# Fitting a nanobody to the helices and loops of an ArsR regulator

A surface built from helices and loops poses a mixed chemical problem. Oily side chains lie beside charged and polar groups, and a binder has to cover the former without leaving the latter cut off from water and short of partners. Here the surface belongs to an ArsR family transcriptional regulator from Sebaldella termitidis, and the binder is a nanobody. Every structure and binding verdict below comes from computation, not experiment.

Target sequence: MEQILGEKMINKKEITELAELFKIFSSETRLKILYLLIDTEMCVHDIAKLINMNQSAVSHQLAVLREAHLVRYERKGRVLFYSLKKSYVRKVLTQIIETKNSEVEK

Starting nanobody: EVQLQASGGGLVQAGGSLRLSCAASRSTFGTLVQGWYRQAPGKQRELVASIYIFGQTDYPDSVKGRFAISRDNAENTVYLQMNSLKPEDTAVYYCNTLGGRGRTFWGQGTQVTVSS

Predicted structure:
């Protein structure tokens, strides 16, 4: 396989979609929510407690994430459990954090 | 698999201070809550400090203002600073970690004895 730089051309539509994705990631609150969902599913109550926000504020942010197709929910009894919809979100978040930690040491 | 090791206990006079450490064998990425618990003989284990994934801390009234939990993610270590110690603080102290899938990991306890 050739190196990433020479393997694929990115088109204008893909660049626009990438820009929209980073707009979603630009929120501290949304990043915290996505980070909590990396390895598990969670209801609004638990997310709200872990990020120290009221439930209605968390629900608003989850709606933004759901409209961006980054999270989904599943009903279990009377409670909605949210999880990541896109597997690449885990990789992006973990890779960026790990890379930044290594560069800080330099 | 995370292994936890609590240390720093000992004998101290009332009014004194101790600092407990809880070292993790691996990075605690994905940890939701880390906590310190204590258990005196014949009593139930009780929570004395929590630190949440984004840094919020919480304490029961019995230790609020005297105990402080902190975390050093670079060293994978959680601390409990205990000040103004009282004989009623005598117990075995345990640390734990709650992960994202509801998995709880407990460390070995460390004895704290506060003499009058």
């Amino acid at each position: 396989m050739e190196q990433i730089l020479g393997e694929k051309m990115i088109n204008k539509k893909e660049i626009t979609e990438l820009a929209e994705l980073f707009k979603i990631f630009s929120s501290e609150t949304r990043l915290k929510i996505l980070y909590l969902l990396i390895d598990t599913e969670m209801c609004v109550h638990d997310i709200a407690k872990l990020i120290n926000m009221n439930q209605s504020a968390v629900s608003h942010q989850l709606a933004v994430l759901r409209e961006a197709h980054l999270v989904r929910y599943e009903r279990k009894g009377r409670v909605l459990f949210y999880s990541l919809k896109k597997s690449y979100v885990r990789k992006v978040l973990t890779q960026i954090i790990e890379t930044k930690n290594s560069e800080v040491e330099k | 698999e995370v292994q936890l090791q609590a240390s720093g206990g000992g004998l101290v006079q009332a009014g004194g201070s101790l600092r407990l450490s809880c070292a993790a064998s691996r990075s605690t990425f994905g940890t939701l809550v880390q906590g310190w618990y204590r258990q005196a003989p014949g009593k139930q284990r009780e929570l004395v400090a929590s630190i949440y994934i984004f840094g919020q801390t919480d304490y029961p009234d019995s230790v609020k203002g005297r105990f402080a939990i902190s975390r050093d993610n670079a060293e994978n270590t959680v601390y409990l600073q205990m000040n103004s110690l009282k004989p009623e603080d005598t117990a075995v102290y345990y640390c734990n970690t709650l992960g994202g899938r509801g998995r709880t990991f407990w460390g070995q306890g460390t004895q704290v004895t506060v003499s009058s």

Numbering runs sequentially along each chain, not by an antibody scheme. In the starting nanobody's first binding loop, CDR1, Phe29 meets target Tyr35 and Thr94, while Leu32 meets target Met42 and Leu50. In CDR2, Tyr52, Ile53 and Phe54 lie against the target's helices, and Gln56 touches target Asn52. In CDR3, Arg101 hydrogen-bonds to the backbone of target Asp39.

## 1. What does Gln56→His do in CDR2?

The variant is predicted to bind much more tightly. Both side chains rest against Asn52 in a target loop, so no new partner explains the gain. Histidine's flat, polar ring may fit that amide better than flexible glutamine does. His56 is carried forward in the running best.

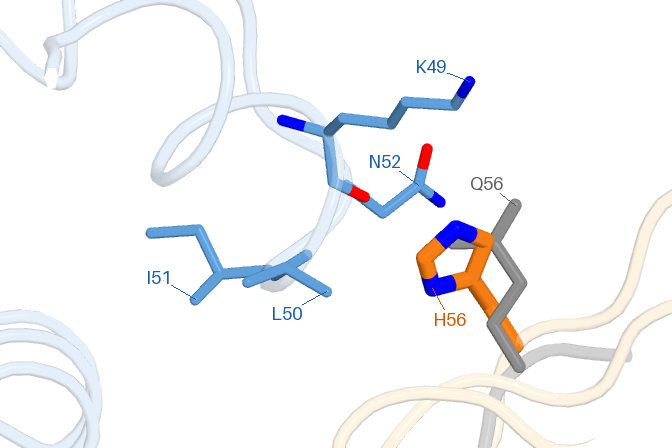
Gln56→His, with the old side chain in gray, the new one in orange, and target Lys49, Leu50, Ile51 and Asn52 in blue. In every panel, a dashed line is a polar contact in that particular model; the text counts only contacts that most of the models share.

## 2. How does Phe29→Asp fare in CDR1?

Predicted binding is about the same. In the running best, Phe29 only grazes target Tyr35, and aspartate finds no lasting partner, so there seems to be little at stake here. Phe29 stays.

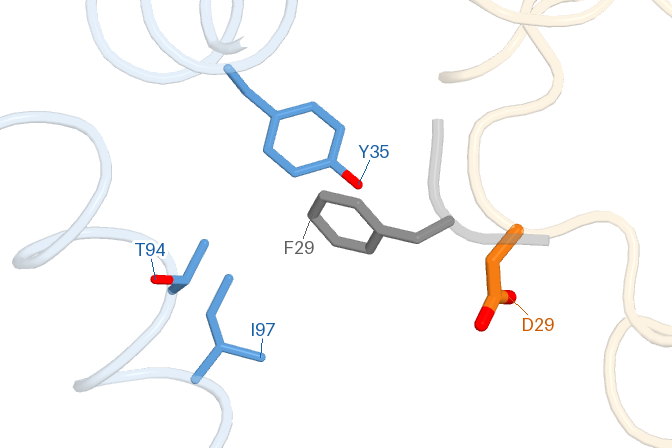
Phe29→Asp, shown with target Tyr35, Thr94 and Ile97.

## 3. What follows from Gly100→Lys in CDR3?

This design is predicted to bind more tightly. Glycine has no stable contact with the target, whereas lysine hydrogen-bonds to the backbone of target Tyr35, Leu36 and Ile38 and lies against Leu36 and Thr40. Meanwhile, binder Phe54 gives up a contact with target Tyr35.

A target helix ends here, and such ends typically expose carbonyl oxygens, which probably suit lysine's positively charged tip. Lys100 joins His56 in the running best.

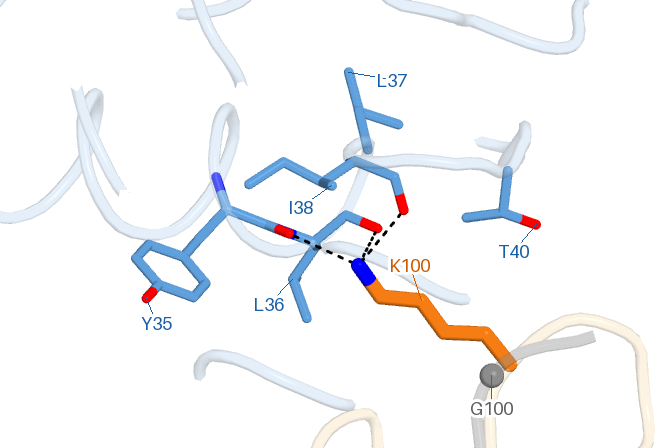
Gly100→Lys beside target Tyr35, Leu36, Ile38 and Thr40.

## 4. What happens with Leu32→Trp in CDR1?

By the model, the nanobody becomes less likely to bind. Tryptophan keeps leucine's contacts with target Met42 and Leu50 and adds Thr40. However, binder Lys100 loses its hydrogen bonds to target Tyr35 and Leu36, along with its packing against Leu36. The bulky ring may crowd the lysine, and Leu32 is retained.

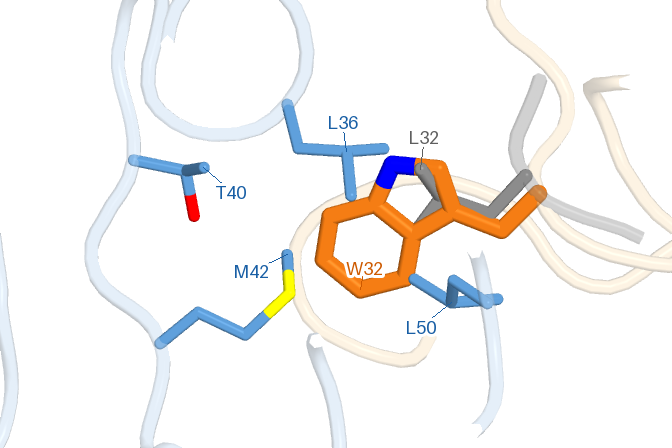
Leu32→Trp among target Leu36, Thr40, Met42 and Leu50.

## 5. How does CDR2 respond to Phe54→Leu?

The variant is far less likely to bind, by the model. Phenylalanine nestles against Lys32, Leu36 and Ile51 on the target's helices, but with leucine the nanobody cannot be placed reliably. Both residues are hydrophobic, which suggests that oiliness alone is not enough. Phe54 stays.

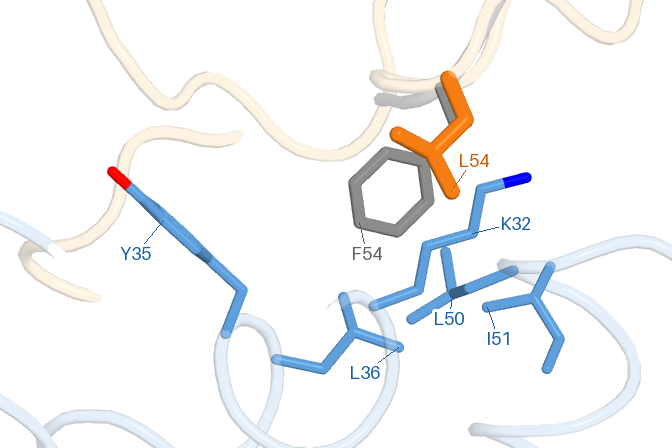
Phe54→Leu laid onto the earlier design's pose, near target Lys32, Leu36 and Ile51.

## 6. What is the effect of Phe54→Ile?

The design is predicted to bind much more weakly and is set aside. No dependable arrangement replaces the ring's contacts with target Lys32, Leu36 and Ile51. Isoleucine branches near the backbone and probably cannot match phenylalanine's reach or flat face.

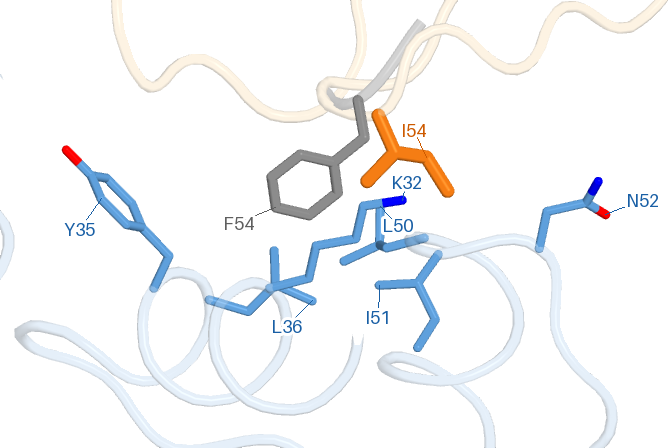
Phe54→Ile superimposed on the earlier pose, with target Lys32, Leu36 and Ile51.

## 7. Where does His56→Tyr lead?

With tyrosine, the nanobody is predicted to bind more weakly. Either ring touches target Asn52, so the contacts leave the difference unexplained. Tyrosine may be too long for an equally good fit, and the running best keeps His56.

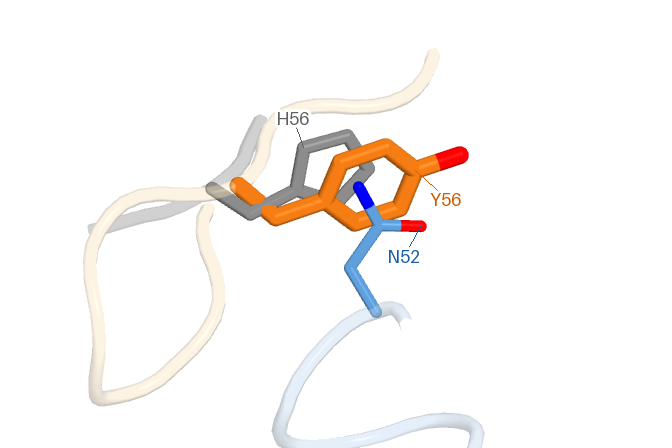
His56→Tyr next to target Asn52.

## 8. What comes of Lys100→Leu?

Binding becomes far less likely, by the model. Leucine merely brushes target Tyr35, and its side chain cannot form lysine's hydrogen bonds to the target backbone. Binder Phe54 regains its contact with target Tyr35, apparently a poor exchange for those bonds. Lys100 remains.

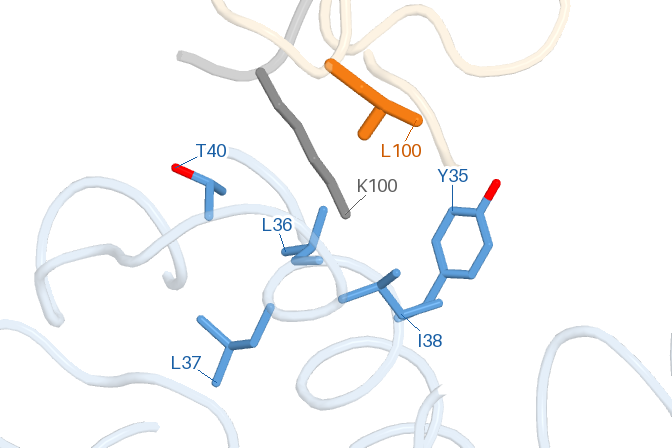
Lys100→Leu alongside target Tyr35, Leu36, Ile38 and Thr40.

## 9. How does Leu32→Phe compare with the running best?

It is predicted to bind more weakly, so Leu32 stays. Phenylalanine still meets target Met42 and Leu50 and also reaches Leu36, but binder Lys100 loses both its hydrogen bond and its packing with that same Leu36. As with tryptophan, a larger side chain seems to gain contact at the lysine's expense.

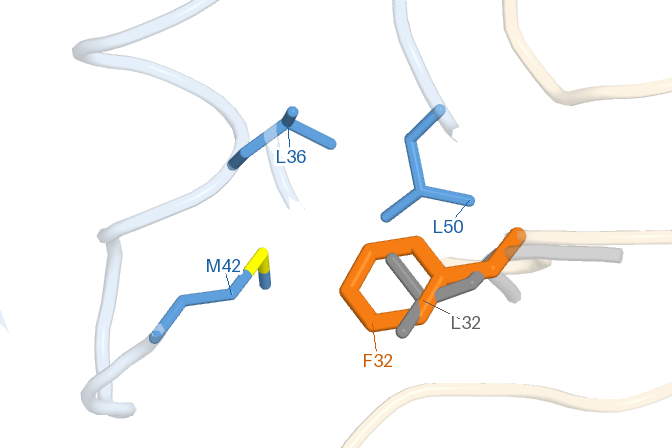
Leu32→Phe with target Leu36, Met42 and Leu50.

## 10. What does Tyr52→Asp do in CDR2?

The model makes this variant far less likely to bind. Binder Tyr52 lies against target Lys49 and Leu50, while the aspartate version has no convincing bound position. A negative charge near lysine might look attractive, but this spot probably calls for a side chain that covers leucine and the lysine's hydrocarbon stem. Tyr52 is kept.

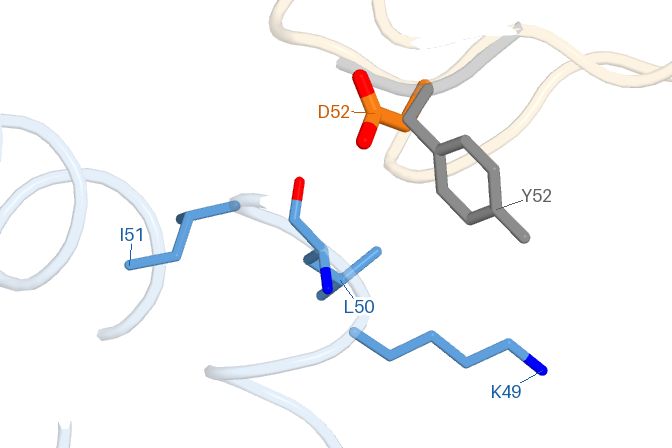
Tyr52→Asp overlaid on the earlier pose, beside target Lys49 and Leu50.

## 11. How does Tyr52→Thr turn out?

The threonine version is predicted to bind more weakly. It keeps contact with target Leu50 and adds a hydrogen bond to that residue's backbone, but no longer reaches Lys49. Binder Ile53 also loses touch with target Leu36. The new bond apparently does not repay the lost packing, and the change is dropped.

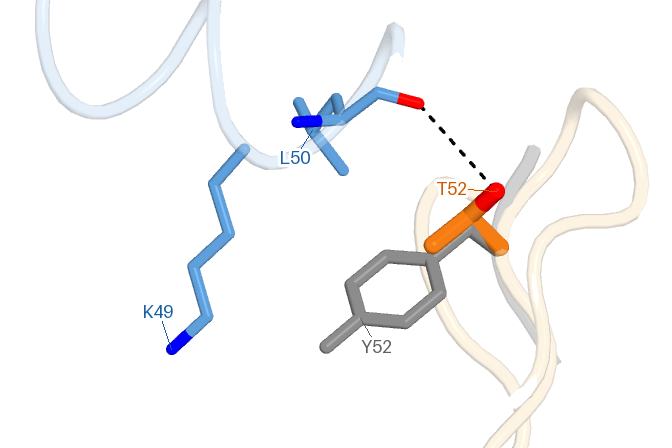
Tyr52→Thr near target Lys49 and Leu50.

## 12. What happens with Tyr52→Trp?

This nanobody is much less likely to bind, by the model. Tyrosine's fit against target Lys49 and Leu50 gives way to an uncertain placement of the whole binder. Tryptophan's wider ring may not fit, or the hydroxyl may be missed. Tyr52 stays.

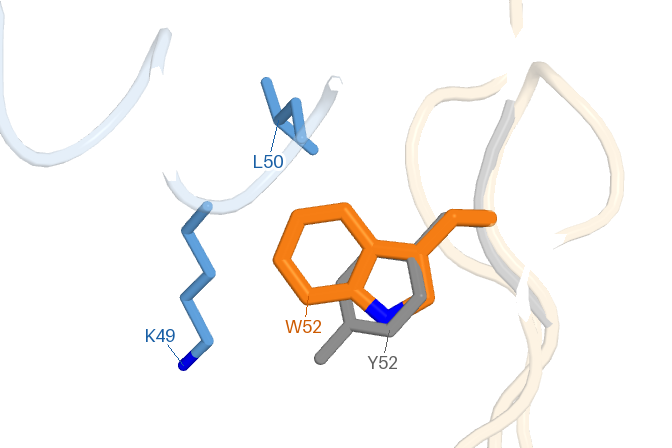
Tyr52→Trp placed on the earlier pose, with target Lys49 and Leu50.

## 13. What follows from Phe54→Trp?

The variant is predicted to bind far more weakly and is not kept. Phenylalanine sits among target Lys32, Leu36 and Ile51, but tryptophan yields no trustworthy complex. Since leucine and isoleucine also fare badly, the patch appears selective for size and shape.

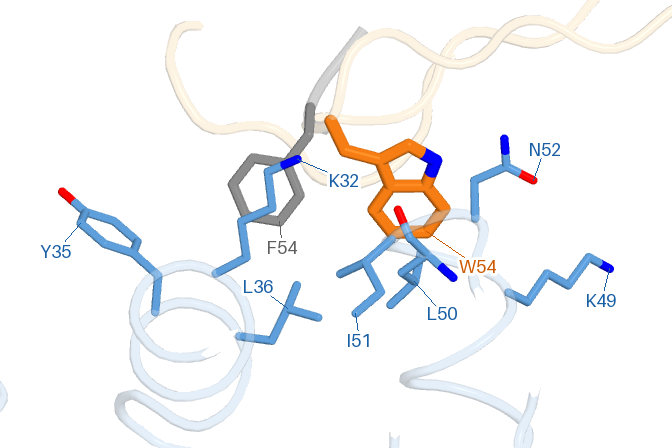
Phe54→Trp mapped onto the earlier pose, among target Lys32, Tyr35, Leu36 and Ile51.

## 14. How does His56→Leu fare?

By the model, binding is much less likely. Histidine rests against target Asn52, whereas leucine leaves the nanobody without a well-defined position. A purely hydrocarbon side chain is plausibly a poor neighbor for that polar amide. His56 remains.

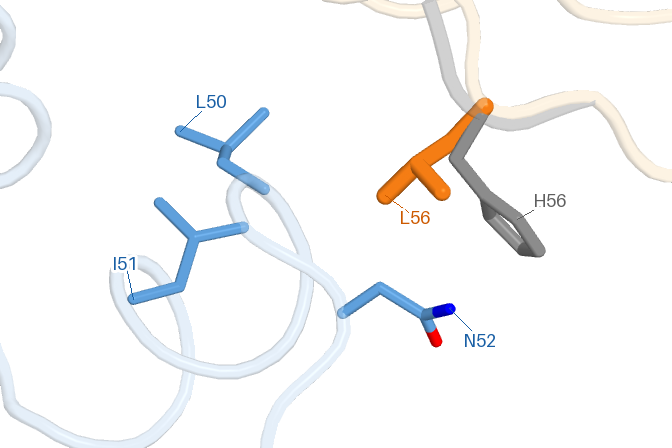
His56→Leu laid over the earlier pose, near target Leu50, Ile51 and Asn52.

## 15. What is the effect of Lys100→Arg?

The design is predicted to bind about as tightly as the running best. Arginine preserves the hydrogen bonds to the backbone of target Tyr35 and Leu36 and the contact with Thr40. It lacks the Ile38 bond and the Leu36 packing, while binder Phe54 regains target Tyr35. Another long, positive hydrogen-bond donor seems able to do the job, but with no clear gain, Lys100 stays.

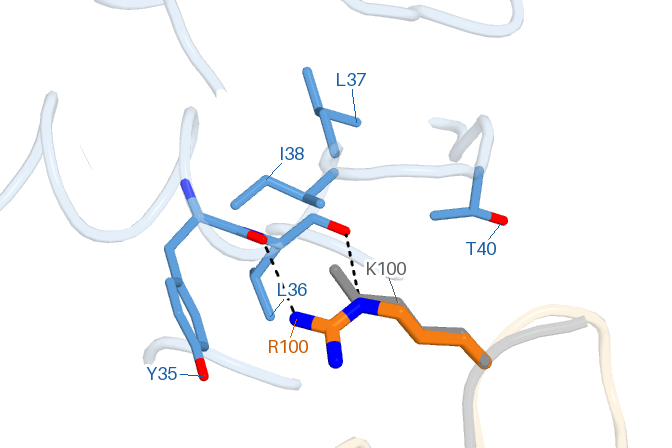
Lys100→Arg beside target Tyr35, Leu36, Ile38 and Thr40.

## 16. Where does Lys100→Asn lead?

With asparagine, the design is predicted to bind more weakly. None of lysine's contacts persists, and binder Arg101 loses its hydrogen bond to the backbone of target Asp39, although binder Phe54 recovers target Tyr35. Asparagine can donate hydrogen bonds, but it is uncharged and probably too short here. The change is discarded.

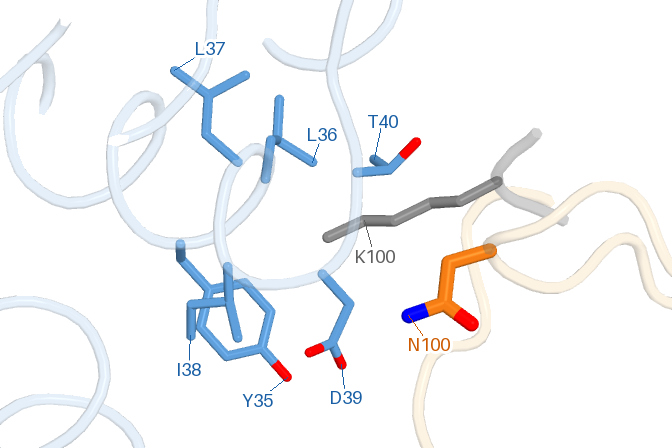
Lys100→Asn with the target stretch from Tyr35 to Thr40.

## 17. What comes of Phe54→Thr?

The nanobody is far less likely to bind, by the model, and no credible bound arrangement emerges. Small, polar threonine presumably cannot cover target Lys32, Leu36 and Ile51 as the phenyl ring does. Phe54 is retained.

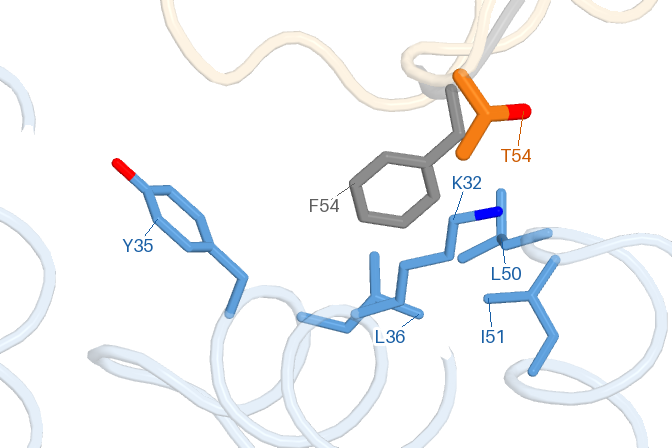
Phe54→Thr set onto the earlier pose, near target Lys32, Leu36 and Ile51.

## The resulting design

The best design overall carries Gln56→His + Gly100→Lys. It is predicted to bind much more tightly than the starting nanobody, and its interface is modelled with confidence.

Final sequence: EVQLQASGGGLVQAGGSLRLSCAASRSTFGTLVQGWYRQAPGKQRELVASIYIFGHTDYPDSVKGRFAISRDNAENTVYLQMNSLKPEDTAVYYCNTLGKRGRTFWGQGTQVTVSS

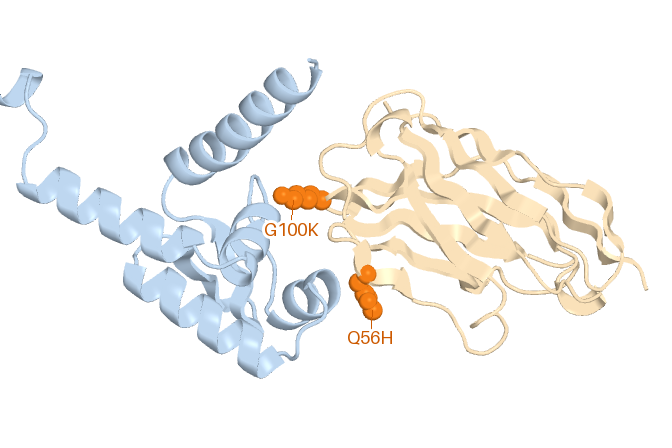
The whole final complex, with the target in pale blue, the binder in pale orange, and the side chains from Gln56→His + Gly100→Lys as orange spheres.

## What this target wants from a binder

The predictions favor a closely fitted CDR2. Binder Phe54 covers target Lys32, Leu36 and Ile51, binder Tyr52 covers target Lys49 and Leu50, and binder Ile53 adds contact with target Leu36. Neither aromatic residue is matched by any replacement tried, larger or smaller. At binder position 56, beside target Asn52, histidine's compact polar ring is preferred to glutamine, tyrosine or leucine.

In CDR3, the predictions favor a long, positive donor at position 100, either lysine or arginine, to reach the backbone where the target helix ends. Next to it, binder Arg101 engages the backbone of target Asp39. In CDR1, a modest hydrophobic residue, Leu32, suits target Met42 and Leu50, while binder position 29 appears tolerant in the single change tried.

The modelled results argue against shorter, uncharged side chains at binder position 100, against reshaping the rings at 52, 54 and 56, and against aromatic bulk at 32, where added contact comes with lost hydrogen bonding from Lys100.